Nanobody substitutions against a flavodoxin-like protein

The target is a flavodoxin-like domain-containing protein from Bacillota.

Target sequence: MKGLIVYSSLSGNTRKVAEAIAEVAEDGELISVKEFQPSMRVNFDLFYVGYWVDKGDCDAASLHMLEQLKDCKIILFGTLGAAECTDYYDRVKASVEAHAAHCHILGHFLCQGAVSEAVIERYRRMAAEHPEDEHRRQQLANYENGKSHPDEQDLANARAFVKAIG

Starting nanobody, numbered sequentially along the chain: QVQLQESGGGLVQPGGSLRLSCAASGSISSAYEVGWYRQAPGKQRELVAAISDDFPPSYADSVKGRFTISRDNAKNTVYLQMNSLKPEDTAVYYCTAYYRSLNKDYWGQGTQVTVSS

Every structure and outcome here is computed; none is measured.

1. Q: How does predicted affinity change with glycine in place of Asn103 and asparagine in place of Asp105? In the binder's CDR3, Asn103 grazes target Ala118 and Arg125, while Asp105 salt-bridges target Arg122.
A: Predicted affinity falls, so the starting design remains the parent sequence. Gly103 has no stable contact, and Asn105 hydrogen-bonds to target Arg122. Losing the charge pair may be the cost, though neither substitution is tested alone.

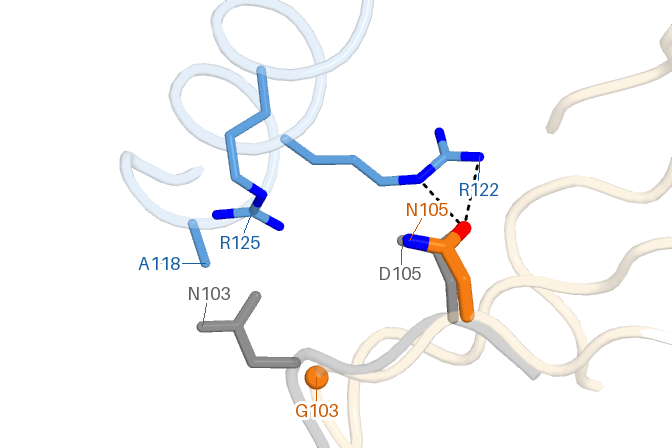
Asparagine in place of Asp105 and glycine in place of Asn103, with old side chains gray, new ones orange, and target Ala118, Arg122 and Arg125 blue. Each close-up shows one of several predicted models, with close polar atoms joined by dashes; the text follows the consensus of the predictions, so the two can differ.

2. Q: Is the mutant with tyrosine in place of Asp54 and aspartate in place of Ser58 predicted to bind worse than the parent sequence? In CDR2, Asp54 hydrogen-bonds to target Gly81 and Tyr143; Ser58 brushes target His135 and Gln139.
A: Yes, worse, and it is dropped. Tyr54 reaches target Asn13, Trp52 and Leu80, and Asp58 bonds to target His135 and Gln139. Binder Asp53 loses its backbone bond to target Lys55, possibly outweighing these gains.

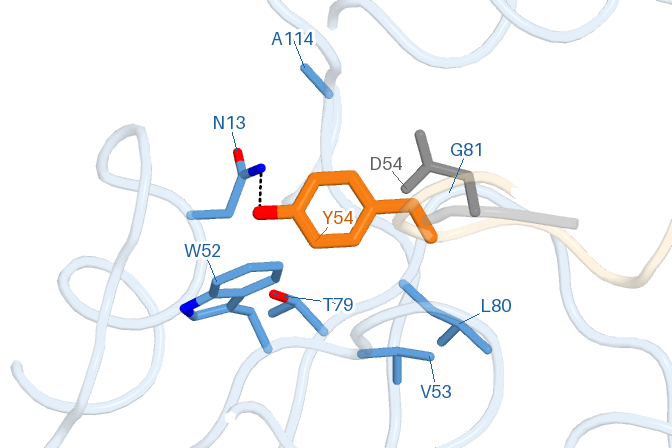
Tyrosine in place of Asp54, with target Asn13, Trp52 and Leu80.

3. Q: Should I expect a binding boost from tryptophan in place of Asp53, phenylalanine in place of Pro56, valine in place of Tyr98 and glutamine in place of Asp105? The originals contact the target at Lys55, Tyr88 and, for the last two, Arg122.
A: No, expect a steep decline; the parent sequence stays. No reliable pose emerges, perhaps because two salt bridges disappear while CDR2 gains bulk.

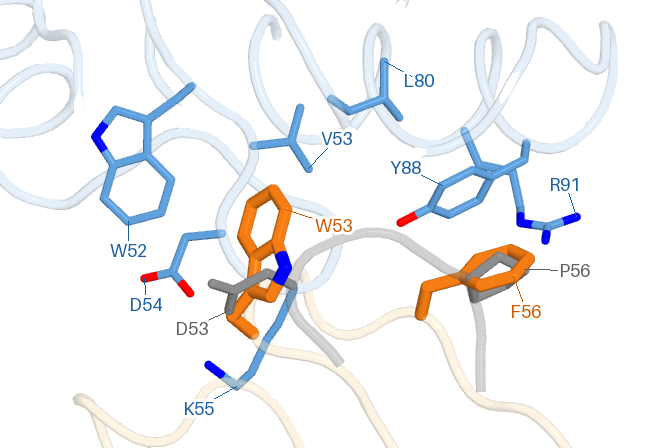
Tryptophan in place of Asp53 and phenylalanine in place of Pro56, overlaid on the earlier pose with target Lys55 and Tyr88.

4. Q: With arginine in place of Tyr32 and tryptophan in place of Tyr98, which way does predicted binding go? CDR1's Tyr32 touches target Val119 and hydrogen-bonds to target Tyr143; CDR3's Tyr98 rests against target Arg122.
A: Upward: predicted binding improves, and both are kept. Arg32 retains the Val119 contact, while Trp98 spans target Val119 and Arg122. The larger ring plausibly covers this helix better, though its contribution is not isolated.

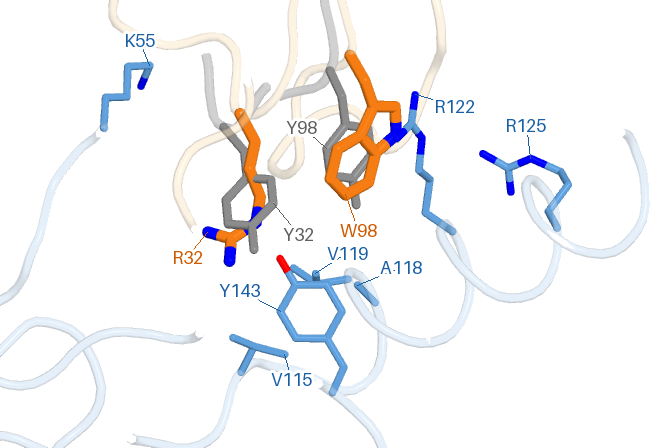
Arginine in place of Tyr32 and tryptophan in place of Tyr98, with target Val119, Arg122 and Tyr143.

5. Q: In what direction, if any, would valine in place of Glu33, histidine in place of Asp53, asparagine in place of Asp54 and isoleucine in place of Phe55 move predicted binding? CDR1's Glu33 salt-bridges target Arg122 and Arg136; the others contact target residues including Lys55, Gly81 and Tyr143.
A: Sharply downward; none is kept. The mutant cannot be placed with confidence. Removing three acids and an aromatic ring probably strips away too many anchors.

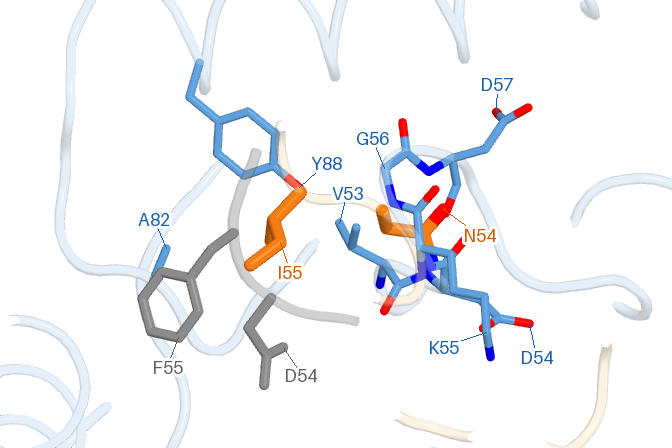
Isoleucine in place of Phe55 and asparagine in place of Asp54, overlaid on the earlier pose with target Val53, Ala82 and Tyr88.

6. Q: What happens to predicted affinity with glutamine in place of Asp54, the binder residue bonded to target Gly81 and Tyr143?
A: Predicted affinity falls, so aspartate stays. Gln54 bonds to the target backbone at Val53 and Gly81, but the Tyr143 hydrogen bond goes, as does binder Asp53's salt bridge. The longer side chain may unsettle the loop.

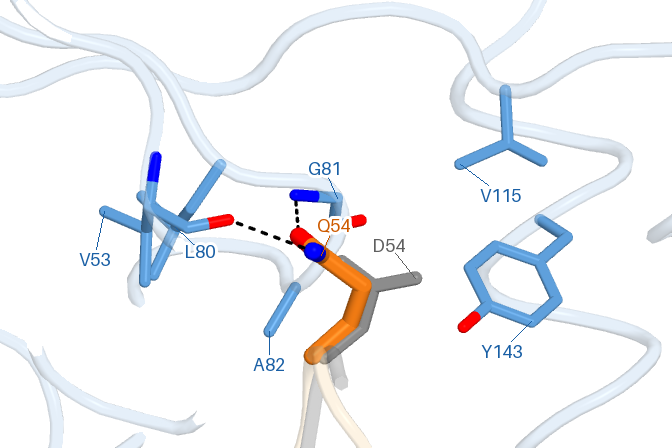
Glutamine in place of Asp54, with target Val53, Gly81 and Tyr143.

7. Q: Is predicted binding worse with tyrosine in place of Phe55? This CDR2 ring lies against target Ala82, Gln139, Asn142 and Tyr143.
A: No, it is better, and Tyr55 joins the parent sequence. It keeps those contacts and adds a backbone hydrogen bond to target Tyr88, while binder Ser52 bonds to target Gln139. A more polar ring may suit these amide-bearing neighbors.

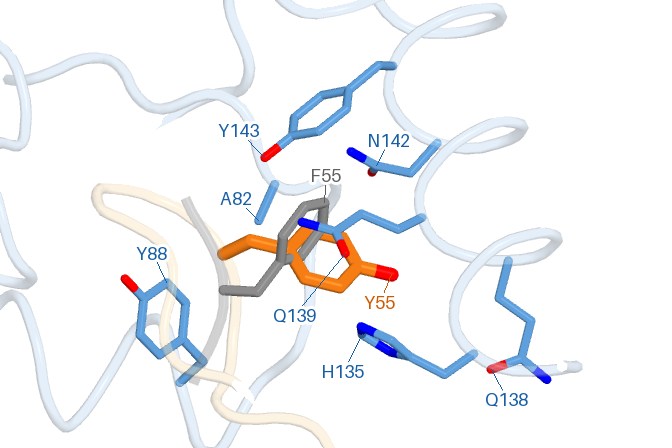
Tyrosine in place of Phe55, with target Ala82, Tyr88, Gln139 and Asn142.

8. Q: Should I expect threonine in place of Ser52 and asparagine in place of Asp53 to boost binding? Ser52 bonds to target Gln139; Asp53 salt-bridges target Lys55 but sits near the like-charged target Asp54.
A: No, expect a large decline; the parent sequence stands. The pose shifts, Thr52 makes only glancing contacts, and Asn53 hydrogen-bonds to target Lys55. Binder Asp54 loses contacts with target Leu80 and Ala82, suggesting a poorly seated loop.

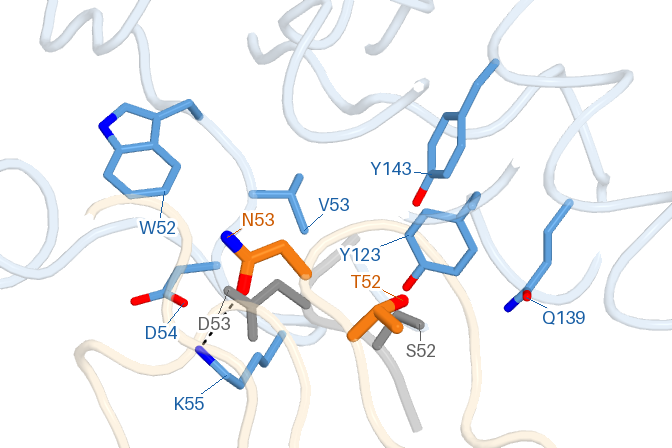
Asparagine in place of Asp53 and threonine in place of Ser52, with target Asp54, Lys55 and Gln139.

9. Q: Which way does predicted binding go with tyrosine in place of Arg32, threonine in place of Ser52, asparagine in place of Asp53 and alanine in place of Arg100? Their target partners include Val119, Gln139, Lys55 and Ser116, respectively.
A: Upward, and all four are kept. Tyr32 contacts target Val119, Tyr123 and Tyr143. Asn53 lies against target Asp54 and keeps backbone bonds to target Lys55 and Gly56; Thr52 and Ala100 hardly engage. The Thr52 and Asn53 pair apparently depends on the substitution at 32, 100 or both.

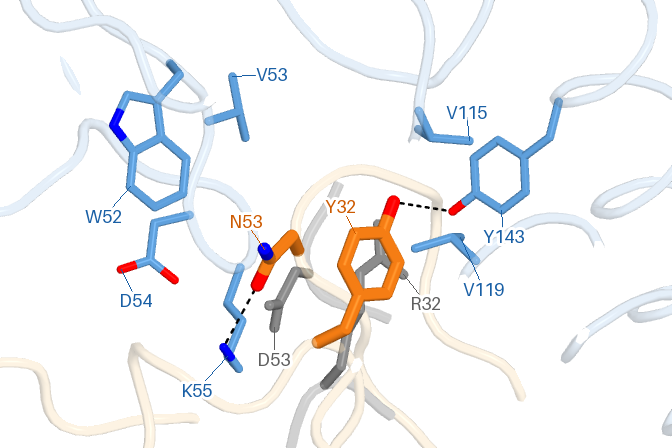
Asparagine in place of Asp53 and tyrosine in place of Arg32, with target Asp54, Lys55, Val119 and Tyr143.

10. Q: How does predicted affinity respond to serine in place of Ala31, a CDR1 residue whose backbone bonds to target Lys55?
A: Predicted affinity falls, and alanine stays. Ser31 keeps that bond and adds another to the same lysine, so the contacts do not explain the decline.

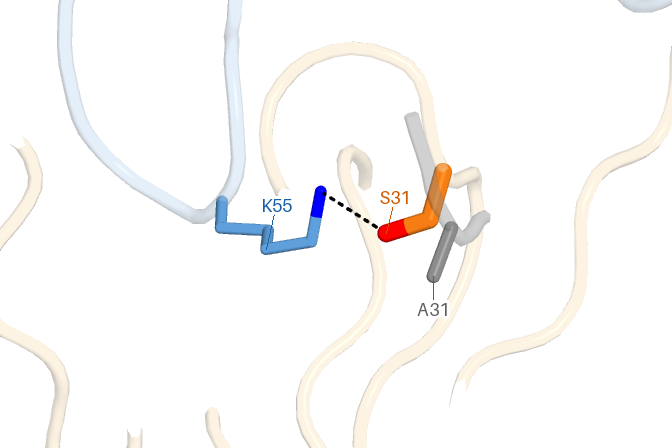
Serine in place of Ala31, with target Lys55.

11. Q: Is predicted binding worse with glycine in place of Ser29, tryptophan in place of Tyr55, leucine in place of Pro56 and glutamate in place of Pro57? Ser29 bonds to target Asp54; the others engage the target patch around Tyr88 and His135.
A: Yes, far worse, and the mutant is discarded. In a shifted pose, Trp55 meets target Lys55 and Leu56 touches target Tyr88, while Gly29 and Glu57 lack stable partners. Losing both prolines may loosen CDR2.

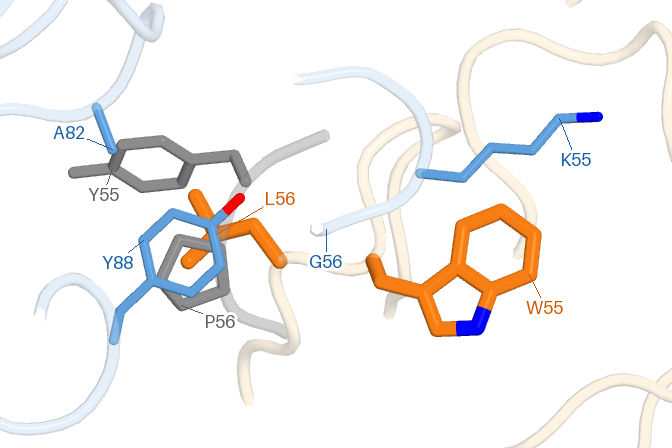
Tryptophan in place of Tyr55 and leucine in place of Pro56, with the old binder overlaid on the new pose beside target Lys55 and Tyr88.

12. Q: Should I expect stronger binding from aspartate in place of Asn53, which contacts target Asp54, Lys55 and Gly56?
A: No, expect a decline; asparagine stays. Asp53 regains the salt bridge to target Lys55 but loses the backbone bond to target Gly56. Repulsion from target Asp54 probably outweighs the attraction in this parent sequence.

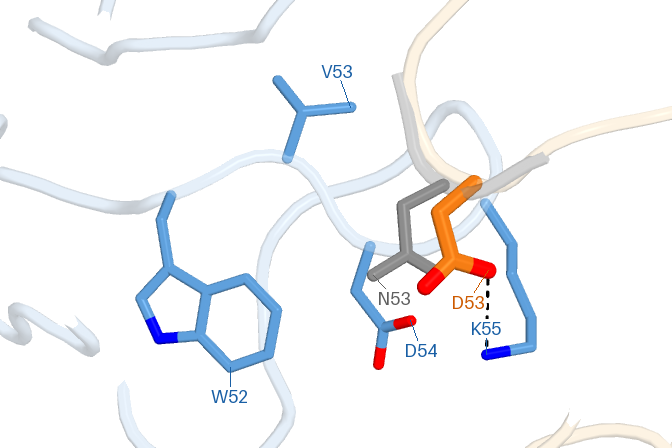
Aspartate in place of Asn53, with target Asp54 and Lys55.

13. Q: For phenylalanine in place of Pro56, what is the direction of any predicted change? The proline rests on target Tyr88, and its backbone bonds to target His135.
A: Downward: predicted binding deteriorates greatly, so proline stays. Phe56 still touches Tyr88, but bonds to target His135, Gly56 and Gly81 vanish. Proline's compact, rigid ring likely shapes the loop for its neighbors.

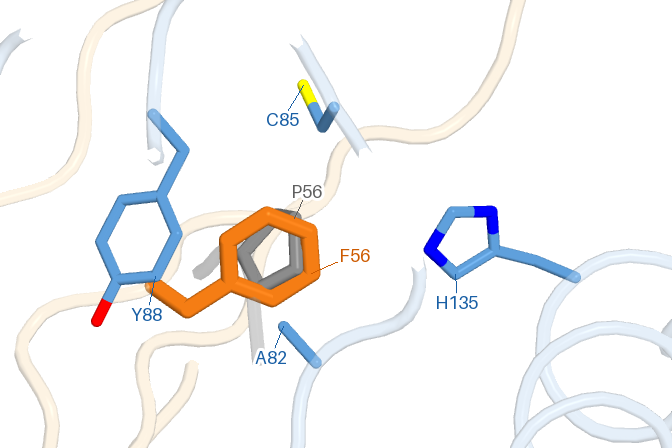
Phenylalanine in place of Pro56, with target Tyr88 and His135.

14. Q: Where would phenylalanine in place of Pro57 and histidine in place of Ser58 move predicted binding? Both CDR2 originals contact target His135.
A: Downward; neither is kept. His58 maintains contact, but Phe57 only skims His135, and backbone bonds to target Gly56 and Tyr88 are lost. Altered loop shape may again be responsible.

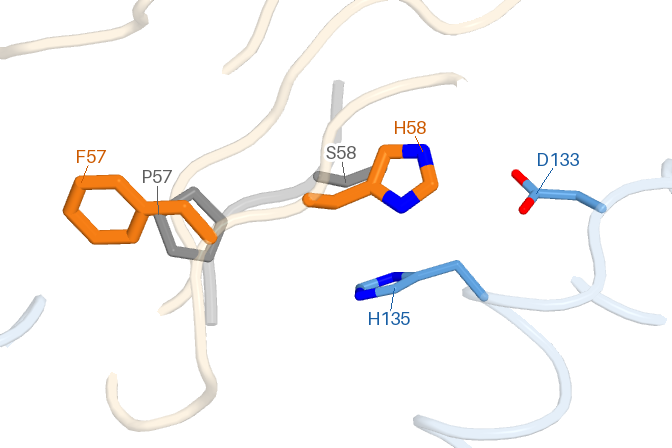
Histidine in place of Ser58 and phenylalanine in place of Pro57, with target Asp133 and His135.

15. Q: How does predicted affinity change with valine in place of Ile28 and serine in place of Tyr99? CDR1's Ile28 bonds through its backbone to target Lys55; CDR3's Tyr99 has no lasting target contact.
A: Predicted affinity rises, and both are kept. Neither new residue steadily touches the target, so the effect is probably indirect. Binder Asn53 and framework Asn73 gain bonds to the backbone of target Lys55, although binder Glu33 loses its bridge to target Arg122.

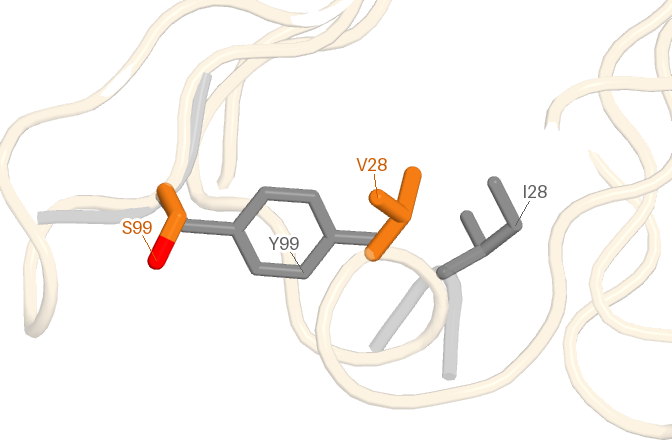
Valine in place of Ile28 and serine in place of Tyr99, with the old binder overlaid on the new pose and no target residue close enough to draw.

16. Q: Is predicted binding worse with threonine in place of Ala31, valine in place of Ala50, isoleucine in place of Thr52 and asparagine in place of Asp54? Ala31 grazes target Lys55, Ala50 and Thr52 graze target Arg136, and Asp54 engages target Val53, Leu80, Gly81 and Ala82.
A: Yes, far worse; the parent sequence stays. Thr31 bonds to target Lys55 and Asn54 to target Gly81, Ala82 and Tyr143, while Val50 and Ile52 remain marginal. Binder Asn53 loses contacts with target Val53 and Asp54, which may matter, but no single substitution can be blamed.

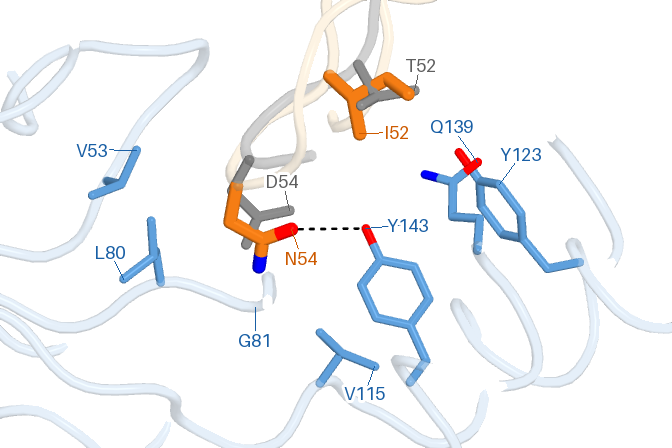
Asparagine in place of Asp54 and isoleucine in place of Thr52, with target Leu80, Gly81 and Tyr143.

The best design overall is mutant 15, predicted to bind far better than the start, with a confidently modelled interface. It carries Val28, Thr52, Asn53, Tyr55, Trp98, Ser99 and Ala100, with Tyr32 restored.

Final sequence: QVQLQESGGGLVQPGGSLRLSCAASGSVSSAYEVGWYRQAPGKQRELVAAITNDYPPSYADSVKGRFTISRDNAKNTVYLQMNSLKPEDTAVYYCTAWSASLNKDYWGQGTQVTVSS

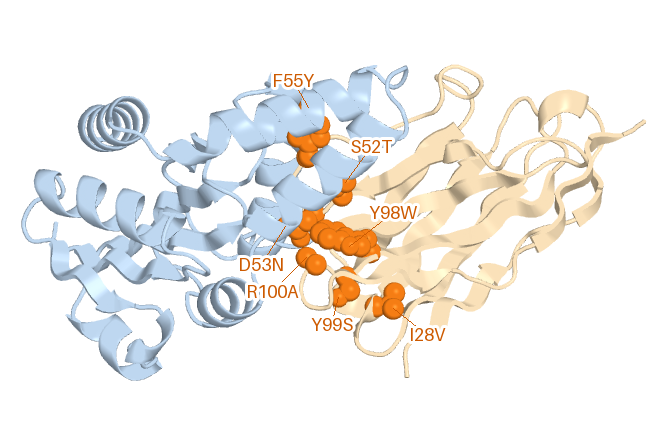
The final complex, with the target pale blue, the binder pale orange and side chains that differ from the start as orange spheres.

Against this target, the predictions favor a well-shaped CDR2. That means neutral Asn53 beside target Asp54 and Lys55 (given binder Tyr32 and Ala100), short Asp54 against the backbone of target Gly81 and Ala82, aromatic Tyr55 along target Gln139 and Asn142, and rigid Pro56 on target Tyr88. They also favor aromatic Tyr32 and Trp98 over target Val119, and acidic Glu33 and Asp105 facing target Arg136 and Arg122, respectively. They disfavor larger side chains at binder positions 31 and 54, replacing the CDR2 prolines, and removing several acidic anchors together.